The site on bacterial citrate lyase holo-[acyl-carrier protein] synthase poses a mixed chemical problem: nonpolar side chains lie among acidic and basic ones, so a binder must cover greasy surface without burying unpaired charge. The binder here is a nanobody.

Target sequence: MNGINVTITDMMNCRDRRVSIQNELISKYDKPVLSFCMNIPGPVKTNELIRKAFDSGKAELLKALSAHNITILHTEEFHEPSGDELIMALDAPAEDIKTLATEIEESHPLGRLFDMDVIGTDGMKLSRGTYRKCIICGCQAQECARSRKHSVEELQAKIEELLNQFSI

Starting nanobody: EVQLVESGGGVVQPGGSLRLSCAASGFTFEYSISSWVRQAPGKGPEWVSSILDDGGNTLYADSVKGRFTISRDNSKNTLYLQMNSLRPEDTALYYCAKEDAWLRSSEIYSSQGTLVTVSS

This is the structural model for those sequences.
Amino acid sequence: MNGINVTITDMMNCRDRRVSIQNELISKYDKPVLSFCMNIPGPVKTNELIRKAFDSGKAELLKALSAHNITILHTEEFHEPSGDELIMALDAPAEDIKTLATEIEESHPLGRLFDMDVIGTDGMKLSRGTYRKCIICGCQAQECARSRKHSVEELQAKIEELLNQFSI
Amino acid sequence: EVQLVESGGGVVQPGGSLRLSCAASGFTFEYSISSWVRQAPGKGPEWVSSILDDGGNTLYADSVKGRFTISRDNSKNTLYLQMNSLRPEDTALYYCAKEDAWLRSSEIYSSQGTLVTVSS
């Protein structure tokens, strides 16, 4: 996986910033917040191909929001070695936003790499209705990880394959 | 339910050695990055070393390269840090952390820490 290696403290700082922004937006707008990040195993969290995948997921998200006449109250976007992120305050019920986000995650060719979370006005993350599937074998991802079926290198190789195919 | 418990800290003279252990209990995902982090008094967290669960890829902060060695025993679900040629500036609270490779960075598990004091 080509790119800059990040550390666990880099990821902790990234998480703290994300939560801080989420809390600020909920306080300011009293509306749900959508956080979109990429699920990338290993110390490289972004590169040119991963960024293109993120931009595609963002485009699908913006299209779905427009199609449902959902007003975007605020947007913040970050592109750093710790990963690509989009954080939005949205004028719609949290459950409706989560439905749109889950549909994109399930239907997009790279949707298995998307992590689109919705935080309600109570500060709590809405649950996903279905388990994520393993990108290699199609089984439930948590079961696949628990059974130790695939190494990080195997997962990274599969992700690179999908990213290259998508970019062609 | 995931708990990380570390041990092996203590007081040692400059030039000495310590071995830290971090045992995971509960269910943990094998596809995680395991790390050691330290925090000196009055300072922010400093990353020390990381290892992938397969044990093949190791990374070190420049300040500890050649002196510290990270390792993992998957059969015991235990992370180790061998610290050699210790210096007074290595004095810190050392803790282990795991990042789940399939969950984004919001799923980071960390231990409470063990104090390492390097002084004459």

All structures and binding outcomes below come from computation, not experiment. Each variant is compared with its parent, the best design so far. Numbering runs sequentially along each chain, without an antibody scheme.

## Variant 1: I33N

The predicted effect of I33N is weaker binding. Neither the isoleucine nor the polar asparagine version can be placed reliably on the target, so contacts offer no explanation. The starting design remains the parent.

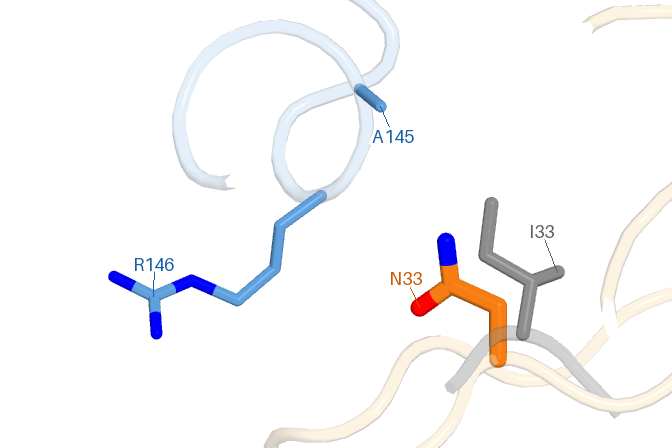
I33N near target Ala145 and Arg146, with the old binder laid onto the new pose (old side chain gray, new orange, target residues blue). These views use one predicted model apiece and draw its polar contacts as dashes; some don't hold up in repeat predictions, and the text doesn't count them.

## Variant 2: E99D, A101Y, I108F

Following E99D, A101Y and I108F, the target is predicted to be bound less well. One acid shortens and two aromatic rings arrive, but placement remains too uncertain to explain the result. The edits are dropped.

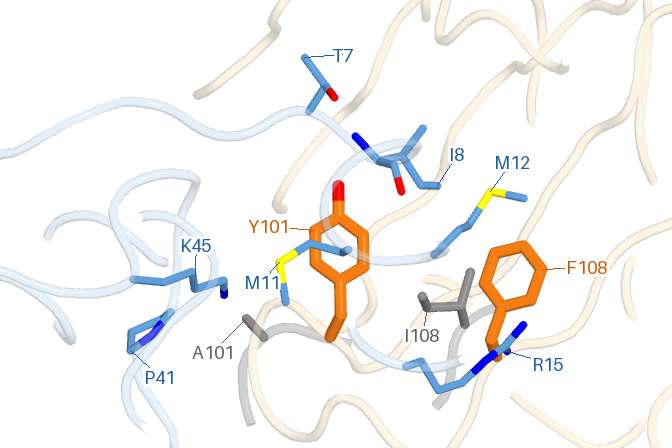
I108F and A101Y with target Ile8, Met11, Met12 and Pro41.

## Variant 3: F29S

Relative to the parent, F29S makes a better predicted binder and is kept. The nanobody now adopts a credible pose, with Ser29 grazing target Ala145. So light a contact suggests that removing the bulky ring matters more than adding the hydroxyl.

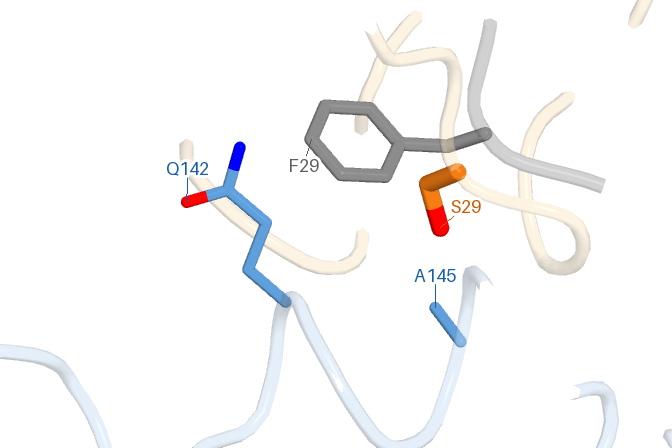
F29S with target Gln142 and Ala145.

## Variant 4: I33M, L103G

Computed binding for I33M with L103G is tighter, and both carry forward. Binder Met33 keeps isoleucine's contact with target Pro43 but loses Gly42. Binder Leu103 lies against target Gln142, whereas Gly103 just brushes Ile40, Pro41 and Lys45.

Elsewhere, binder Tyr31 gains packing against target Arg148 and a hydrogen bond to the Lys149 backbone. Glycine's flexibility may let the nanobody settle differently, though neither edit is tested alone.

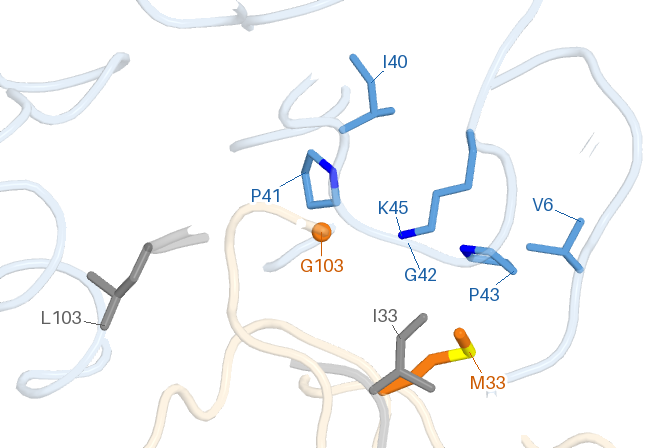
L103G and I33M by target Ile40 to Pro43, with the old binder laid onto the new pose.

## Variant 5: S105N

S105N is expected to weaken binding and is not retained. Binder Ser105 hydrogen-bonds to target Arg18, while Asn105 rests against target Met11. Trading a hydrogen bond for an amide beside a nonpolar side chain is plausibly unfavorable in this parent.

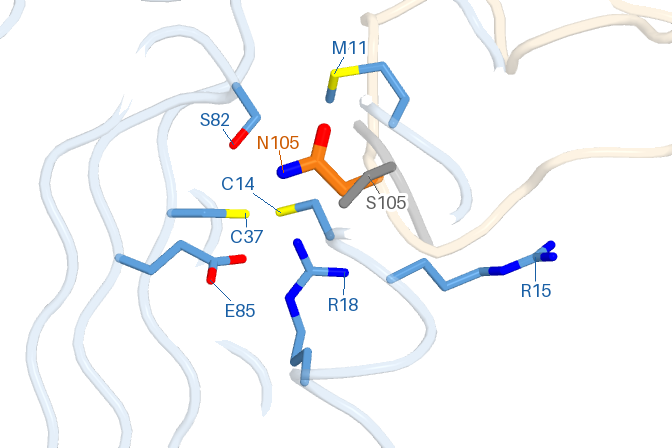
S105N with target Met11 and Arg18.

## Variant 6: E30D, M33S, A101W

After E30D, M33S and A101W, the target is predicted to be bound better, making this the parent. Binder Ala101 hardly reaches the target, but Trp101 lays its broad ring against target Pro41, Gly42 and Val152. Binder Asp30 preserves the salt bridge to target Arg148, and Ser33 lets go of target Pro43.

Binder Tyr31 loses its Arg148 and Lys149 contacts, and binder Arg104 stops packing against target Asp115. The new nonpolar packing may outweigh these losses, but the edits cannot be separated.

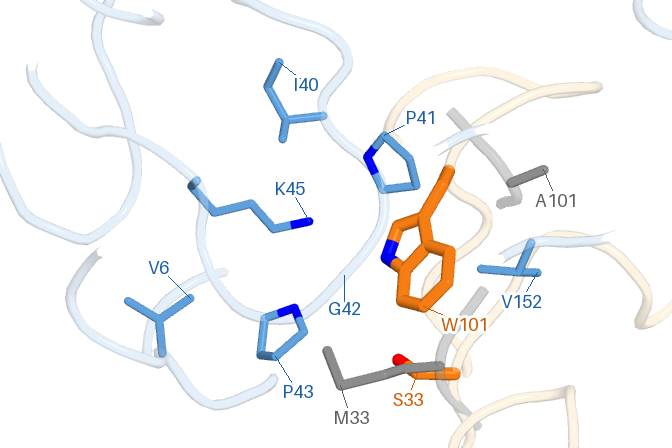
A101W and M33S with target Pro41, Gly42, Pro43 and Val152.

## Variant 7: T28I, Y31F, W101A

T28I, Y31F and W101A make a poorer predicted binder than the parent, which stays. Binder Tyr31 sits against target Ala145, His150, Val152 and Leu155 and hydrogen-bonds to the His150 backbone. Neither Phe31 nor Ala101 holds a lasting contact, and Ile28 loosens threonine's packing against target Ala145 and Arg146.

The pose shifts, bringing binder Arg72 near the likewise positive target Arg148. Losing both aromatic footholds is a plausible cause of the decline.

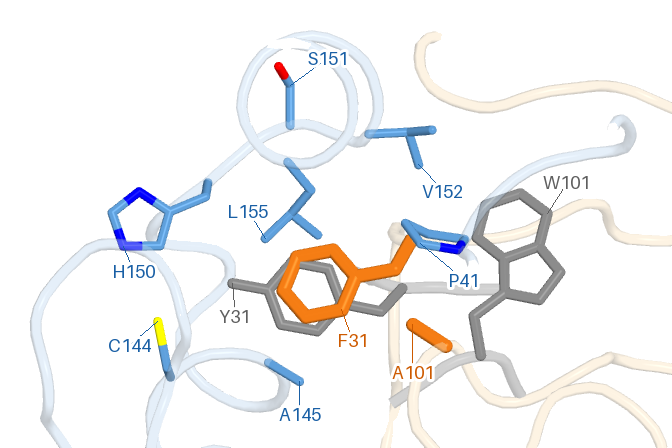
Y31F and W101A with target Pro41, His150, Val152 and Leu155.

## Variant 8: Y31K

For Y31K, the computed result is weaker binding, so tyrosine stays. Binder Lys31 contacts target Ser151 and Val152 but gives up Ala145, His150 and Leu155. This single edit suggests that a flexible, charged chain cannot replace tyrosine's ring packing and hydrogen bond.

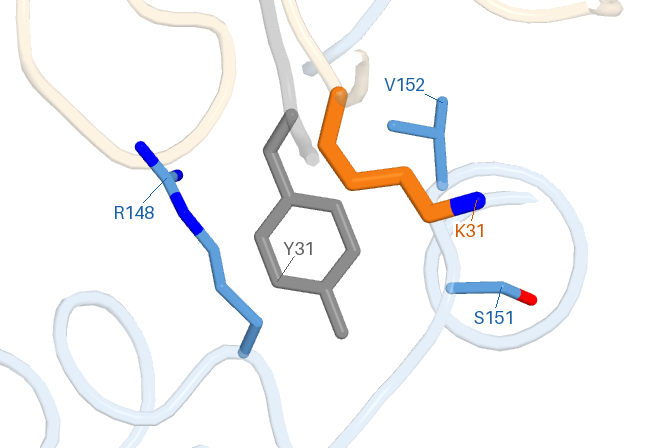
Y31K with target Arg148, Ser151 and Val152, the old binder laid onto the new pose.

## Variant 9: T28Q, S105E, I108L

The predicted effect of T28Q, S105E and I108L is weaker binding, and none is kept. Replacing the binder's lightly engaged Ser105 with glutamate puts a negative charge near target Asp117, probably causing repulsion. Binder Leu108 keeps target Met11 and Met12 but loses Ile8, while binder Gln28 only skims target Arg146.

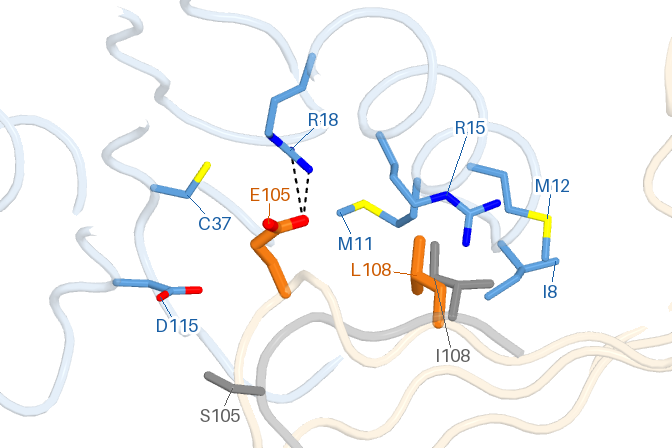
I108L and S105E with target Ile8, Met11, Met12 and Asp115.

## Variant 10: D30G, W102S, S105N, S106G

Following D30G, W102S, S105N and S106G, the target is expected to be bound better, and all four carry forward. Binder Gly30 exchanges the Arg148 salt bridge for a main-chain hydrogen bond with target Ala145. Binder Ser102 gives up tryptophan's packing against target Leu155, and Gly106 makes no stable contact.

Binder Asn105 now nestles against target Met38 and Asn39, bonding to the Met38 backbone and, through its own backbone, to Asp115. Since S105N alone fares worse in variant 5, its value probably depends on its surroundings; smaller neighbors may let it reach these partners.

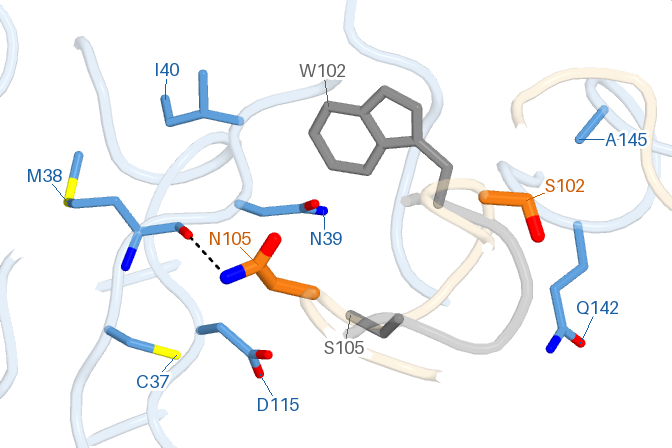
S105N and W102S with target Met38, Asn39, Asp115 and Gln142.

## Variant 11: T28S, S29P, D53K, E99N

Relative to the parent, T28S, S29P, D53K and E99N give a far poorer predicted binder and are discarded. No reliable pose remains. In the parent, binder Glu99 lies against target Ile8 and forms a salt bridge with Lys45, while the other three positions make only glancing contacts. Losing that charge, or stiffening the loop with proline, could be responsible.

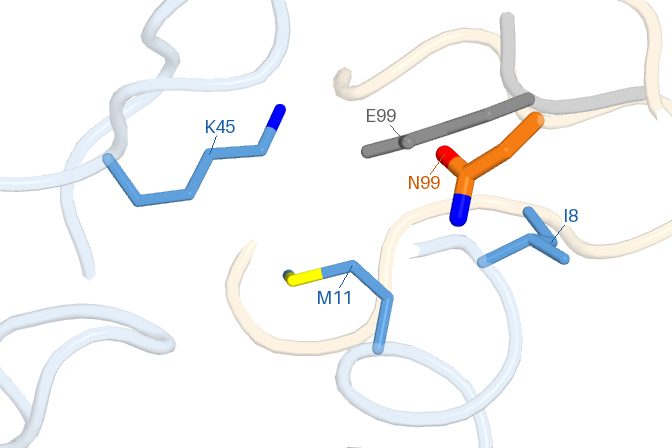
E99N with target Ile8, Met11 and Lys45, the variant laid onto the parent's pose.

## Variant 12: Y31F, S35T, D53Y

For Y31F, S35T and D53Y, the computed result is much weaker binding, so the parent stands. The complex again becomes uncertain. Phenylalanine lacks the hydroxyl that presumably bonds to target His150, threonine adds bulk where binder Ser35 meets target Ile8, and tyrosine replaces an acid at the edge of target Arg148. Any of these could contribute.

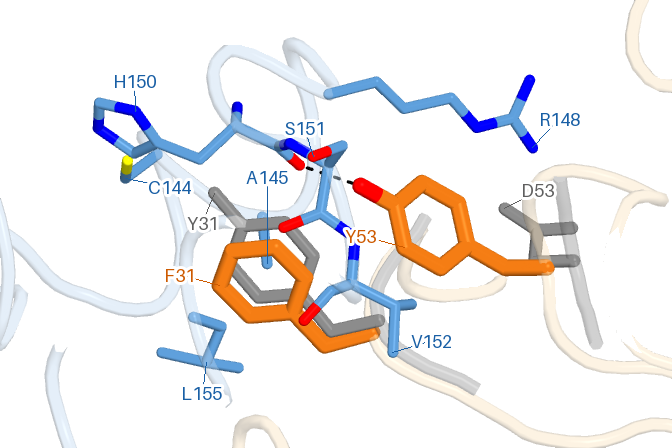
Y31F and D53Y with target Ala145, Arg148, His150 and Leu155.

## Variant 13: S32H

S32H is predicted to weaken binding and is left behind. Binder Ser32 grazes target Val152, whereas His32 finds no steady partner. The cost may be indirect: binder Tyr31 shifts from target Cys144 toward Arg148 and Ser151, binder Asn105 loses its bond to target Met38, and binder Asp54 approaches another acid, target Glu153.

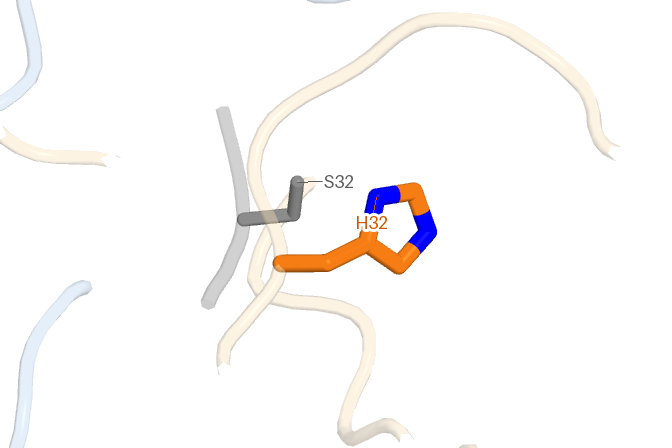
S32H, with no target residue close enough to draw.

## Variant 14: Y31E, D53I, W101Y

With Y31E, D53I and W101Y, the target is expected to be bound far less well, and the parent is unchanged. Binder Glu31 makes only faint contacts in place of tyrosine's packing and hydrogen bond. Binder Tyr101 retains target Pro41 and Gly42 but not Val152, which binder Ile53 now meets. Binder Glu99 also leaves target Ile8. The added isoleucine contact apparently cannot compensate.

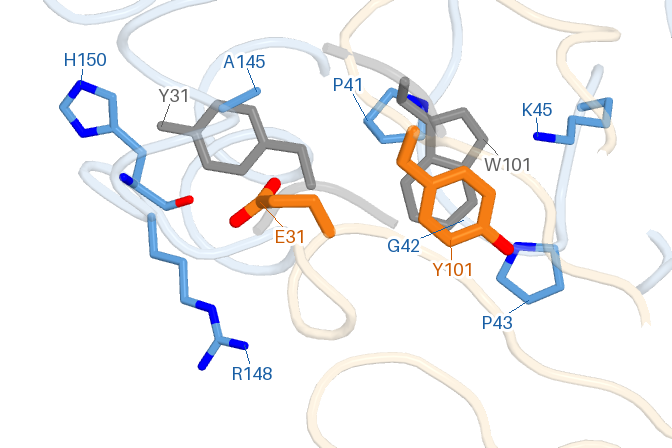
W101Y and Y31E with target Pro41, Gly42, Arg148 and His150.

## Variant 15: S32H, N57Q, W101A

Compared with the parent, S32H, N57Q and W101A make a much poorer predicted binder and are dropped. Binder Ala101 forfeits tryptophan's contacts with target Pro41, Gly42 and Val152. Binder His32 again lacks a partner, as does position 57 before and after. The decline exceeds that for S32H alone, which points to the missing ring without isolating it.

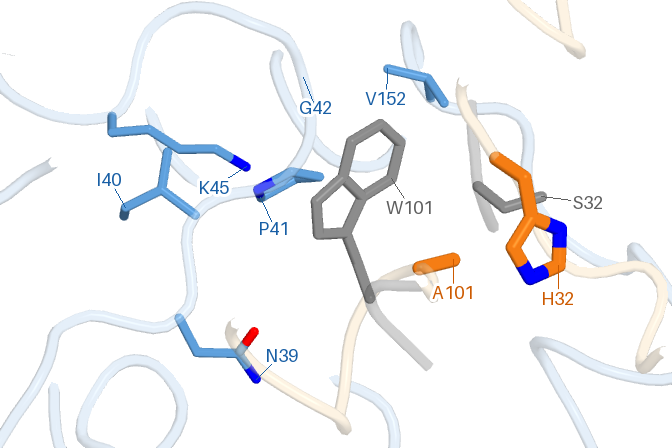
W101A and S32H with target Pro41, Gly42 and Val152.

## The resulting design

Variant 10 is the best overall. Its predicted binding is far better than the starting design's, with moderate confidence in the interface. It carries F29S, E30G, I33S, A101W, W102S, L103G, S105N and S106G.

Final sequence: EVQLVESGGGVVQPGGSLRLSCAASGFTSGYSSSSWVRQAPGKGPEWVSSILDDGGNTLYADSVKGRFTISRDNSKNTLYLQMNSLRPEDTALYYCAKEDWSGRNGEIYSSQGTLVTVSS

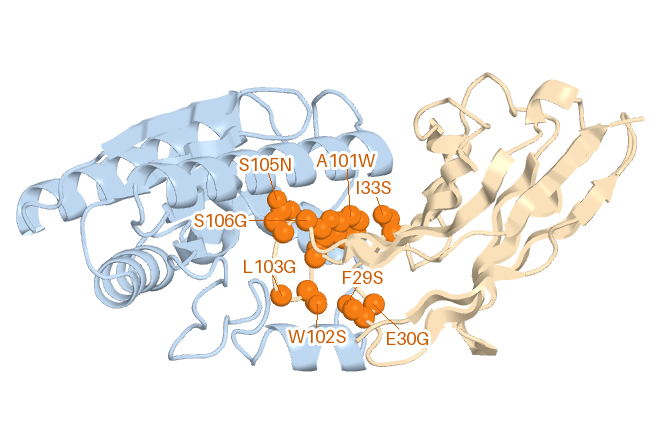
The final complex, target pale blue and binder pale orange, with side chains that differ from the start as orange spheres.

The predictions favor two aromatic anchors on the binder: tyrosine at 31, packing around target His150 and bonding to its backbone, and tryptophan at 101, spanning target Pro41, Gly42 and Val152. Nonpolar Ile108 covers target Ile8, Met11 and Met12. Charges pair up, binder Glu99 with target Lys45 and binder Arg104 with target Asp115 and Asp117, although target lysines also lie near that arginine. Neutral Asn105 suits the target's Met38 backbone when accompanied by small residues at 30, 102 and 106.

The predictions disfavor replacing either anchor, histidine at 32 and, on the evidence of combined edits only, an acid at 105 or loss of charge at 99.